Q: The target is a four helix bundle protein from Alphaproteobacteria, with the sequence: MTLAESCYAFTKPFPREEMFGLTSQIRRAAASVAANIAEGHGRESTVSFVHFLRIAQGSLKELETHLLPSGRVGLTQPEPLNAIVKRCESVGRQLRALIRSLQRRVEIEKGSR

The starting antibody Fv, numbered sequentially along each chain, is: VH: QVQLVQSGAEVKKPGSSVKVSCKASGGTSNNYFVSWVRQAPGQGLEWMGWIDTFDGETNYAQKFQGRVIITADESSNTAYMELNSLKSEDTAVYYCAKIYHSKYKPSTGGYYVFPDIWGQGTMVTVSS VL: DIVLTQTPLSLPVSLGDQASISCRSSQSLLYRYGGSYLHWYLQKPGQSPKLLIYKISDRASGVPDRFSGSGSGTDFTLKISRVEAEDLGVYFCSQLSRDAEFTFGAGTKLELK

The predicted pose of the binder on its target:
């Protein structure tokens, strides 16, 4: 189950008034992470790919920022919240590792010797 | 500047359907809500429903539940409102409006929401 | 269901008069992280409604300072300090319900005496 699918399920029981609030913000941020990874993967240059991965990192931080109020205001139980946060942390680690690997490839291609 | 342009006036017979379009222009993202509001001649504003163009989620006024269908086409930045089983009481100007919503601000504890940018209106006349 | 009751329904004025329009909500409007605020619109003859005041008292872009909004709880007021010809039309109050439904008052027609 993707991060976006998990966030949709996580927000589904939220009160309807949150459609303009935290529900919308969580769903949009989660979708943006996936969309920017996919956009970067479709690019021909490694530099362009890294650019979109960094945009995905920003979206992931935005998502984490909206998740915290969900718990504070009682929209969710601690267990579902903690599970989503752990998935965000995992995606964050994968993004950092991928960016680091791609940046090393760019340096090798410039003929650093 | 965002603008909403609606389709032209229509004359319909009772029992038929109408589909009004609302095209957004001016560099807006596809991540917004569109509300539909109607106004019968000499009357006030009556909310019909809204759509989240991001995922197609809708909310309909109970009065129109079962007769109204609101949709959006992301590729053309166009929202649609279809009203079925028309009656003479459905004669009105139909407006679309883009809903503004602020970001959540923890320091103030809230956000605010209102229809901000309105289309020019589409007159729908239902007569035999 | 929330009902917004506007008074008066018709307000005849002379140019230069002060005008005052009331909007009463059937239930107290809530100020939490959901969007339960009162807003005001002006609809000039033959035109679409235009946002005038949002969040009870904040003027929309381009709205002159002769317009002011106030109120709390269930009672809200729109004032025009000096009516000008371009202010003529129908004024509506509006809010978003907890069921994410927009509601409007019946309108107050501001017209020349």
């Amino acid at each position: 189950m993707t991060l976006a699918e998990s966030c949709y399920a996580f927000t589904k029981p939220f009160p309807r008034e949150e459609m303009f609030g935290l529900t919308s913000q969580i769903r949009r941020a989660a979708a943006s992470v996936a969309a920017n990874i996919a956009e970067g993967h479709g690019r021909e240059s490694t530099v362009s790919f890294v650019h979109f991965l960094r945009i995905a990192q920003g979206s992931l931080k935005e998502l984490e920022t909206h998740l915290l109020p969900s718990g504070r205001v009682g929209l969710t139980q601690p267990e579902p919240l903690n599970a989503i946060v752990k998935r965000c942390e995992s995606v964050g680690r994968q993004l950092r590792a991928l960016i680091r690997s791609l940046q090393r490839r760019v340096e090798i291609e410039k003929g650093s010797r | 500047q965002v603008q909403l342009v609606q389709s032209g006036a229509e004359v319909k017979k009772p029992g038929s359907s109408v589909k009004v379009s609302c095209k957004a222009s001016g560099g807006t993202s596809n991540n917004y809500f569109v509300s539909w509001v109607r106004q019968a001649p000499g009357q006030g504003l009556e909310w019909m429903g809204w759509i989240d163009t991001f995922d197609g989620e809708t909310n309909y006024a109970q009065k129109f539940q079962g007769r109204v269908i609101i949709t959006a086409d992301e590729s053309s930045n166009t929202a649609y409102m279809e009203l079925n089983s028309l009656k003479s009481e459905d004669t009105a100007v139909y407006y679309c409006a883009k809903i503004y919503h602020s970001k959540y601000k923890p320091s103030t504890g809230g956000y605010y929401v209102f229809p901000d940018i309105w289309g020019q209106g589409t007159m729908v006349t239902v007569s035999s | 269901d929330i009902v917004l009751t506007q008074t008066p329904l018709s307000l005849p004025v002379s140019l230069g008069d002060q005008a005052s329009i009331s909007c009463r909500s059937s239930q107290s409007l809530l100020y939490r992280y959901g969007g339960s605020y009162l807003h005001w619109y002006l609809q000039k003859p033959g035109q679409s409604p235009k946002l005038l005041i949002y969040k009870i008292s904040d003027r929309a872009s381009g709205v002159p300072d002769r317009f002011s909004g106030s109120g709390s709880g269930t009672d809200f007021t729109l004032k025009i300090s000096r009516v000008e010809a371009e202010d003529l039309g129908v004024y509506f109050c509006s809010q978003l319900s907890r069921d994410a439904e927009f509601t409007f008052g019946a309108g107050t027609k501001l017209e020349l005496k």

A: All the structures and effects described here come from a prediction model, and none is a measurement.

Q: With H: and L: marking the binder's heavy and light chains, and target residues left unprefixed, what does L:R32S do?

A: Predicted affinity falls, so the starting design remains the reference for comparison. L:R32 has no consistent contact with the target, and the serine candidate cannot be placed reliably, so the contacts do not explain the loss.

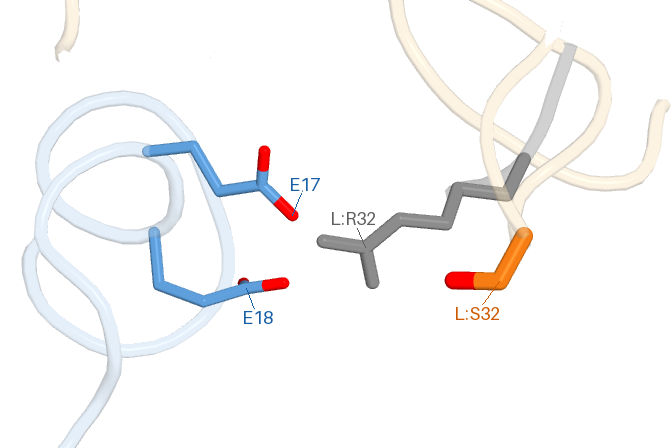
L:R32S is overlaid on the reference pose near target E17 and E18, with the old side chain in gray, the new one in orange and target residues in blue. These views use one predicted model apiece and draw its polar contacts as dashes; the text counts only contacts that most of the models share.

Q: What about L:Y33I together with L:F102Y?

A: The pair lowers predicted affinity. In the reference, L:Y33 lies against target E18 and V73, and L:F102 against F20. Isoleucine removes a broad ring and tyrosine adds a hydroxyl at a hydrophobic contact. Either could hurt, but the candidate's pose is too uncertain to tell.

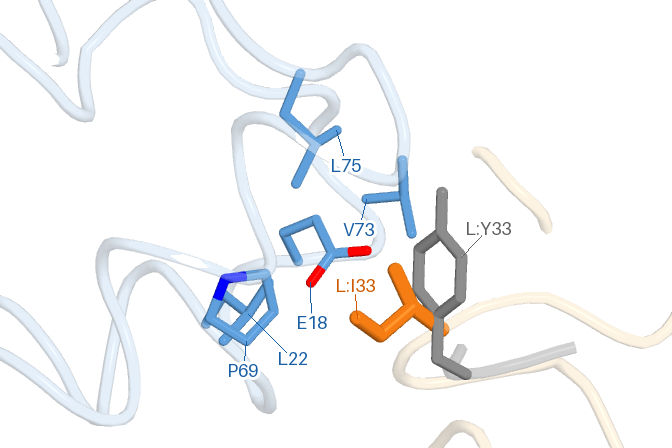
L:Y33I is shown with target E18, L22, P69, V73 and L75.

Q: How does the candidate with H:N31T and H:F33V fare?

A: Its predicted affinity falls, and its placement is unreliable. Beforehand, the backbone of H:N31 hydrogen-bonds to target R28, while H:F33 rests against F20. Threonine could in principle keep a backbone bond, whereas valine may be too short to replace the ring, though neither mutation is tested alone.

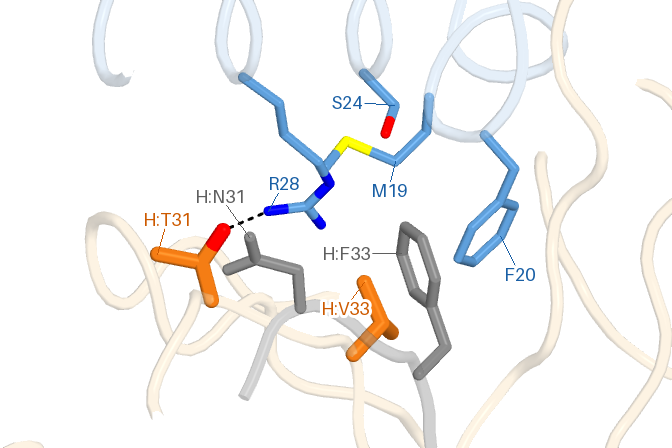
H:F33V and H:N31T appear beside target M19, F20, S24 and R28.

Q: And H:F33G with H:E57Y?

A: Predicted affinity falls sharply. Glycine removes the side chain that meets target F20, and tyrosine puts a bulky, neutral ring where H:E57 touches M19. No dependable pose emerges. Both candidates lacking H:F33 do worse, which suggests that its ring matters without proving it.

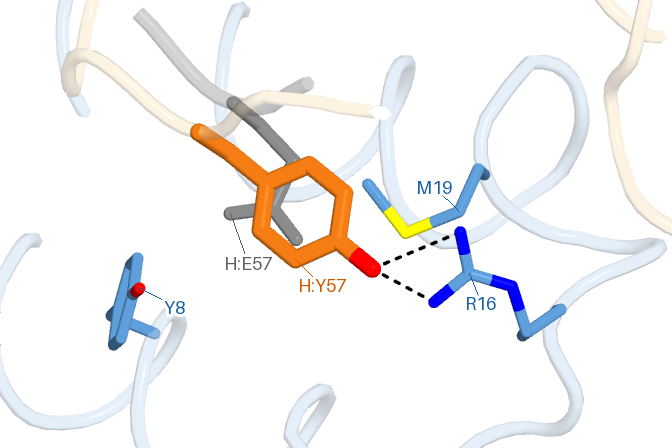
H:E57Y is drawn with target Y8, R16 and M19.

Q: What happens with H:P106L and H:Y111F?

A: Predicted affinity rises, and this candidate becomes the reference. H:P106 has no regular partner, but leucine reaches target R72. H:Y111 touches G21 and hydrogen-bonds to the E17 backbone; phenylalanine gives up that bond and lies across E17, E18, F20 and G21. Broader packing may outweigh the lost bond, but the credit cannot be divided between the mutations.

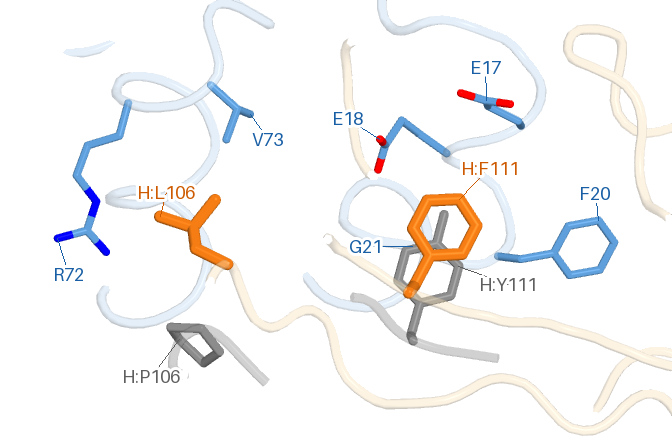
H:Y111F and H:P106L are shown among target E17, E18, F20, G21, R72 and V73.

Q: What comes of H:F54I plus L:R98K?

A: There is a fall in predicted affinity. H:F54 spans target R28 and A31, whereas isoleucine reaches only R28. Lysine keeps the backbone-to-backbone hydrogen bond that L:R98 makes with E17. Reduced coverage of the helix is a plausible cause, even though H:F33 gains contact with R28 and H:E57 gains a salt bridge to R27.

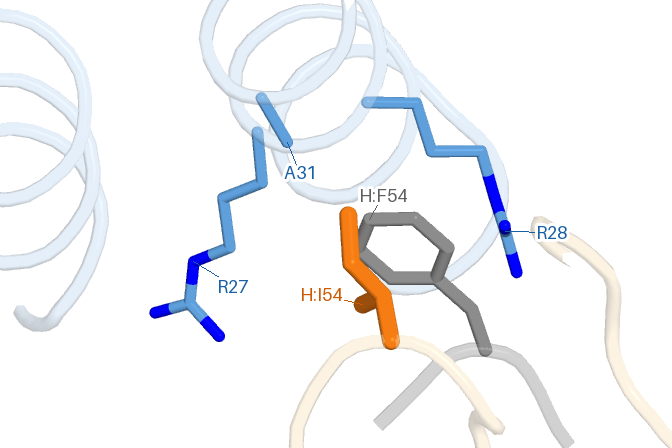
H:F54I appears with target R27, R28 and A31.

Q: How about H:F54Y with L:Y33L?

A: Predicted affinity falls here too. The first mutation adds a hydroxyl to the ring beside target R28 and A31. The second removes a ring that only grazes E18, V73 and L75. With the candidate's position unresolved, the cause stays open.

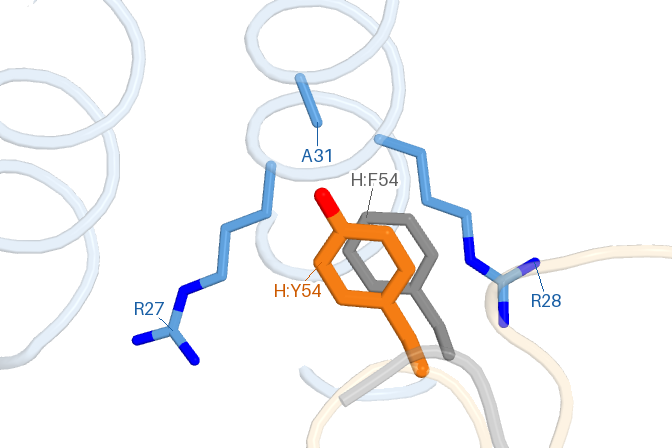
H:F54Y is overlaid on the reference pose beside target R27, R28 and A31.

Q: What is the effect of H:W50Y and H:E57D?

A: They bring a steep fall in predicted affinity. H:W50 covers target M19 and F20, while H:E57 touches R16 and M19 and forms a salt bridge with R16. Both replacements keep the general chemistry but are smaller, so reach may matter here. There is no trustworthy pose to confirm that.

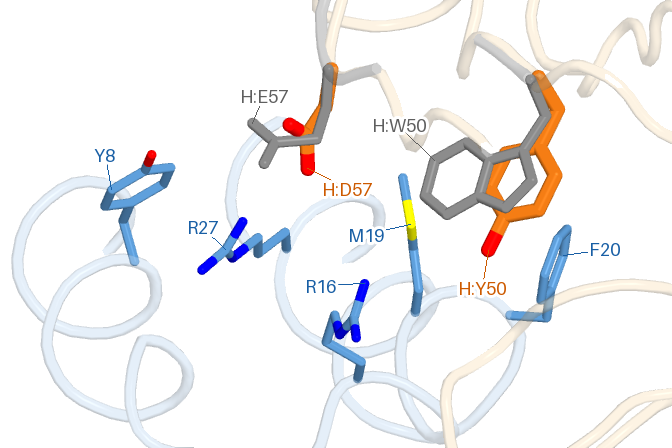
H:W50Y and H:E57D are drawn with target Y8, R16, M19, F20 and R27.

Q: What does H:D52Y do on its own?

A: It raises predicted affinity and joins H:P106L and H:Y111F in the reference. The aspartate forms a salt bridge with target R28; tyrosine instead settles against M19 and S24. A charged pair must compete with water, so burying surface under a ring may be worth more at this spot.

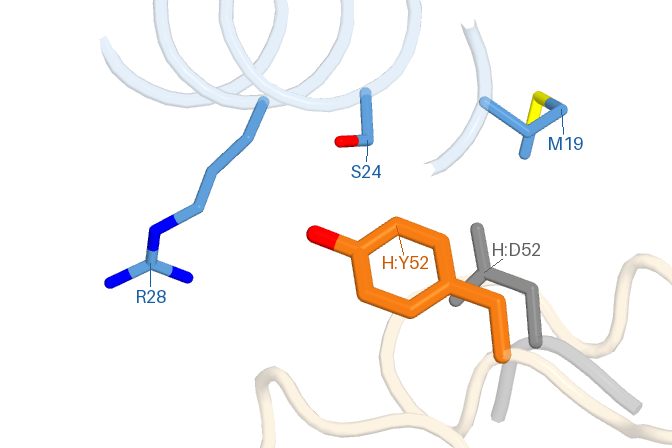
H:D52Y is shown with target M19, S24 and R28.

Q: And H:Y52S combined with L:Y33F?

A: Predicted affinity falls, so both tyrosines stay. Serine loses the contacts with target M19 and S24, while L:F33 still meets V73. Elsewhere, H:F54 and H:D55 gain contacts with R27, and L:R98 loses a salt bridge to E17. The result fits a need for the H:Y52 ring, although the light-chain mutation may contribute.

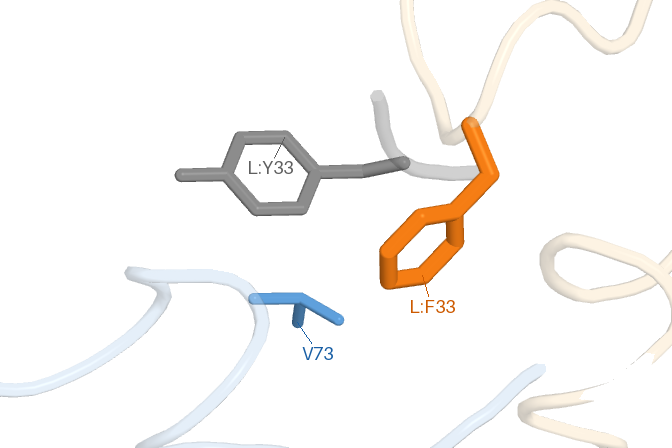
L:Y33F is shown near target V73, with the reference binder overlaid on the new pose.

Q: How does H:H101Q compare?

A: Predicted affinity is essentially unchanged, and the reference keeps histidine. Glutamine preserves the hydrogen bond to the target F20 backbone, leans against that residue and adds a bond to S24. H:L106 also picks up R72, and L:Y31 picks up E17. Extra contacts need not add up to a better design.

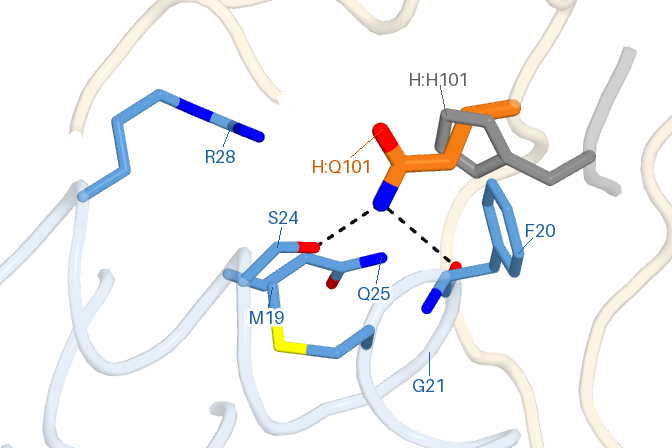
H:H101Q appears among target M19, F20, G21, S24, Q25 and R28.

Q: What about L:S97M?

A: Predicted affinity falls a long way. Serine and methionine both merely brush target E17, but neighbouring L:R98 loses its backbone hydrogen bond and packing with E17, and H:Y104 loses G21. New contacts from H:D55 to R27 and L:Y31 to E17 do not compensate. The larger side chain may be displacing its own loop.

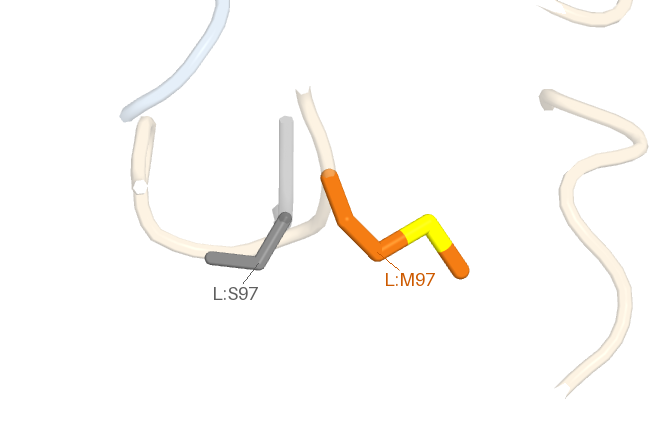
L:S97M is shown with no target residue near enough to draw.

Q: What follows from H:L106Y and L:G35E?

A: Predicted affinity holds about level, and neither mutation is kept. In the current reference, H:L106 touches target P69. Tyrosine retains that contact, lies against H66 and hydrogen-bonds to it, and bonds to R72 through its own backbone. Neither L:G35 nor its replacement engages the target consistently. The new bonds may only repay the cost of shedding water, or the mutations may offset each other.

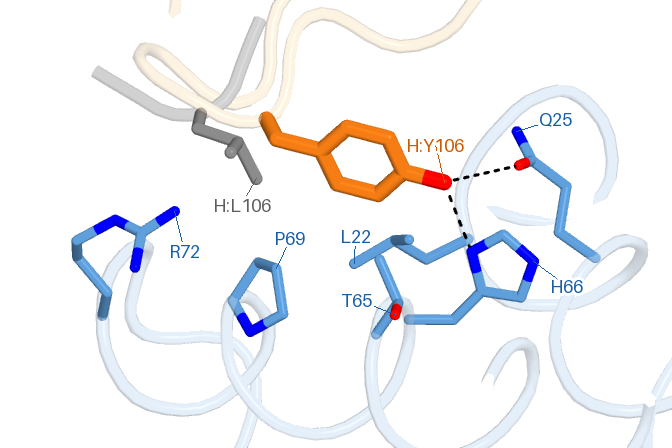
H:L106Y is drawn with target L22, Q25, T65, H66, P69 and R72.

Q: How do H:V113A and L:Y31N fare?

A: With these, predicted affinity rises, and both enter the reference. Alanine touches target F20 as valine does, and neither L:Y31 nor L:N31 has a stable contact. Elsewhere, H:E57 gains a salt bridge to R27 and the backbones of H:S102 and H:Y104 bond to Q25, while L:R98 loses its salt bridge to E17. Smaller side chains may let the loops settle differently, but neither mutation is isolated.

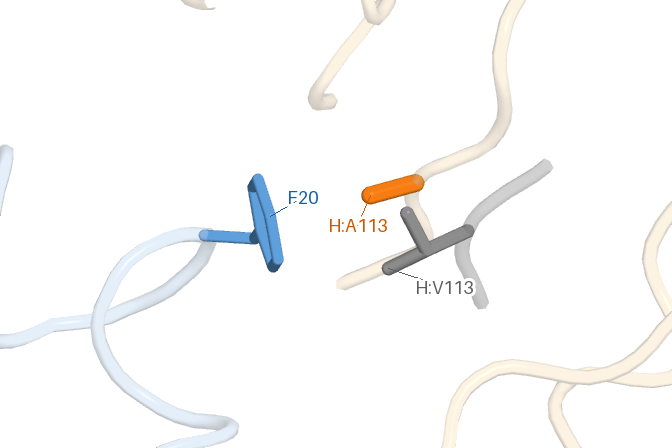
H:V113A is shown beside target F20.

Q: What happens with H:H101E and H:F111Y?

A: A large fall in predicted affinity results. H:H101 rests against target F20; glutamate trades this for a hydrogen bond to S24 and a salt bridge with R28. H:Y111 regains its bond to the E17 backbone but loses packing with E17 and E18. H:E57 loses its bridge to R27, although other residues gain contacts with Y8, E17 and R28. Added charge and polarity around F20 may cost more than the new bonds return.

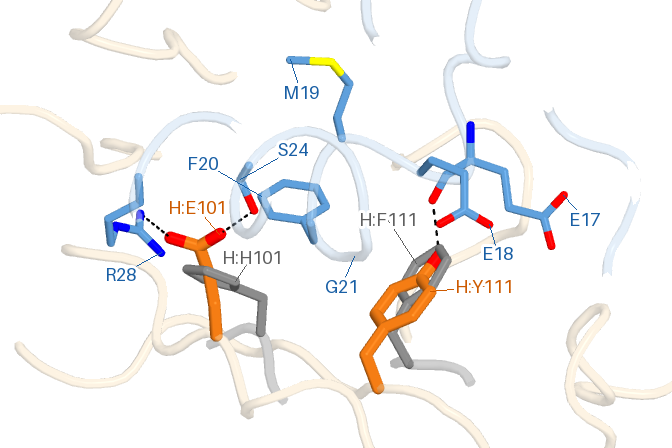
H:F111Y and H:H101E appear with target E17, E18, F20, G21, S24 and R28.

Q: And H:Y52H with H:E57A?

A: Predicted affinity falls heavily. Histidine keeps target M19 but loses S24. Alanine abandons the salt bridges to R16 and R27 and scarcely reaches M19, while L:A100 gains contact with F20. Removing an acid shared by two arginines is probably costly, and the smaller ring may add to the loss.

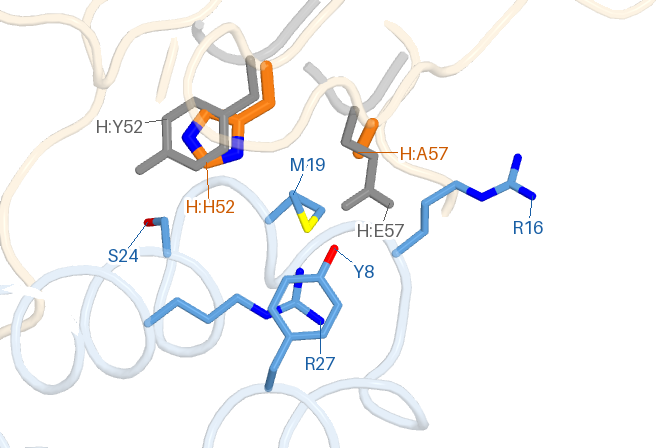
H:E57A and H:Y52H are drawn with target Y8, R16, M19, S24 and R27.

Q: Which design comes out best overall?

A: It is the one carrying H:D52Y, H:P106L, H:Y111F, H:V113A and L:Y31N. Its predicted affinity is far above that of the start, and its interface is modelled with moderate confidence. Its sequence is: VH: QVQLVQSGAEVKKPGSSVKVSCKASGGTSNNYFVSWVRQAPGQGLEWMGWIYTFDGETNYAQKFQGRVIITADESSNTAYMELNSLKSEDTAVYYCAKIYHSKYKLSTGGFYAFPDIWGQGTMVTVSS VL: DIVLTQTPLSLPVSLGDQASISCRSSQSLLNRYGGSYLHWYLQKPGQSPKLLIYKISDRASGVPDRFSGSGSGTDFTLKISRVEAEDLGVYFCSQLSRDAEFTFGAGTKLELK

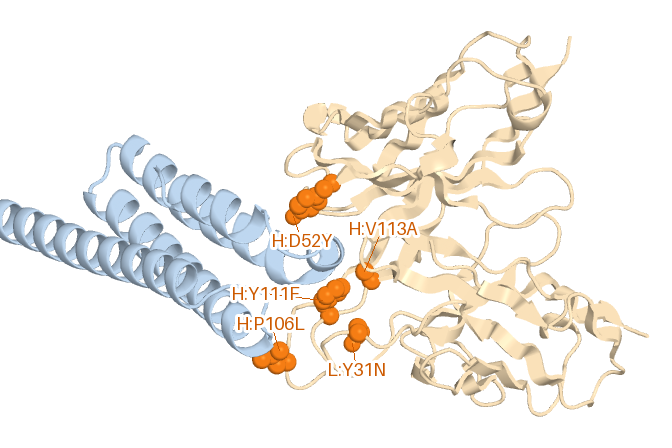
The whole final complex shows the target in pale blue, the binder in pale orange and the side chains that differ from the start as orange spheres.

Q: What does this target want from a binder?

A: The predictions favor a largely hydrophobic, aromatic pocket around target M19 and F20. H:F33 and H:W50 meet both, while H:I99, H:H101, H:F111, H:A113, L:L96 and L:F102 surround F20. The clearest single gain is H:Y52, whose ring spans M19 and S24. H:H101 tolerates a neutral glutamine.

Around that pocket, they favor a long acid at H:E57 for R16 and R27, a phenyl ring at H:F54 near A31, and a sizeable side chain at H:L106 near P69. Backbone hydrogen bonds from H:S102 and H:Y104 to Q25, and from L:R98 to E17, line the edges.

They disfavor shrinking the aromatic contacts, shortening H:E57, replacing L:R32 with serine, adding bulk at L:S97, and adding charge or hydroxyls beside F20. Many of these preferences come from paired mutations, so they are less certain for any one position.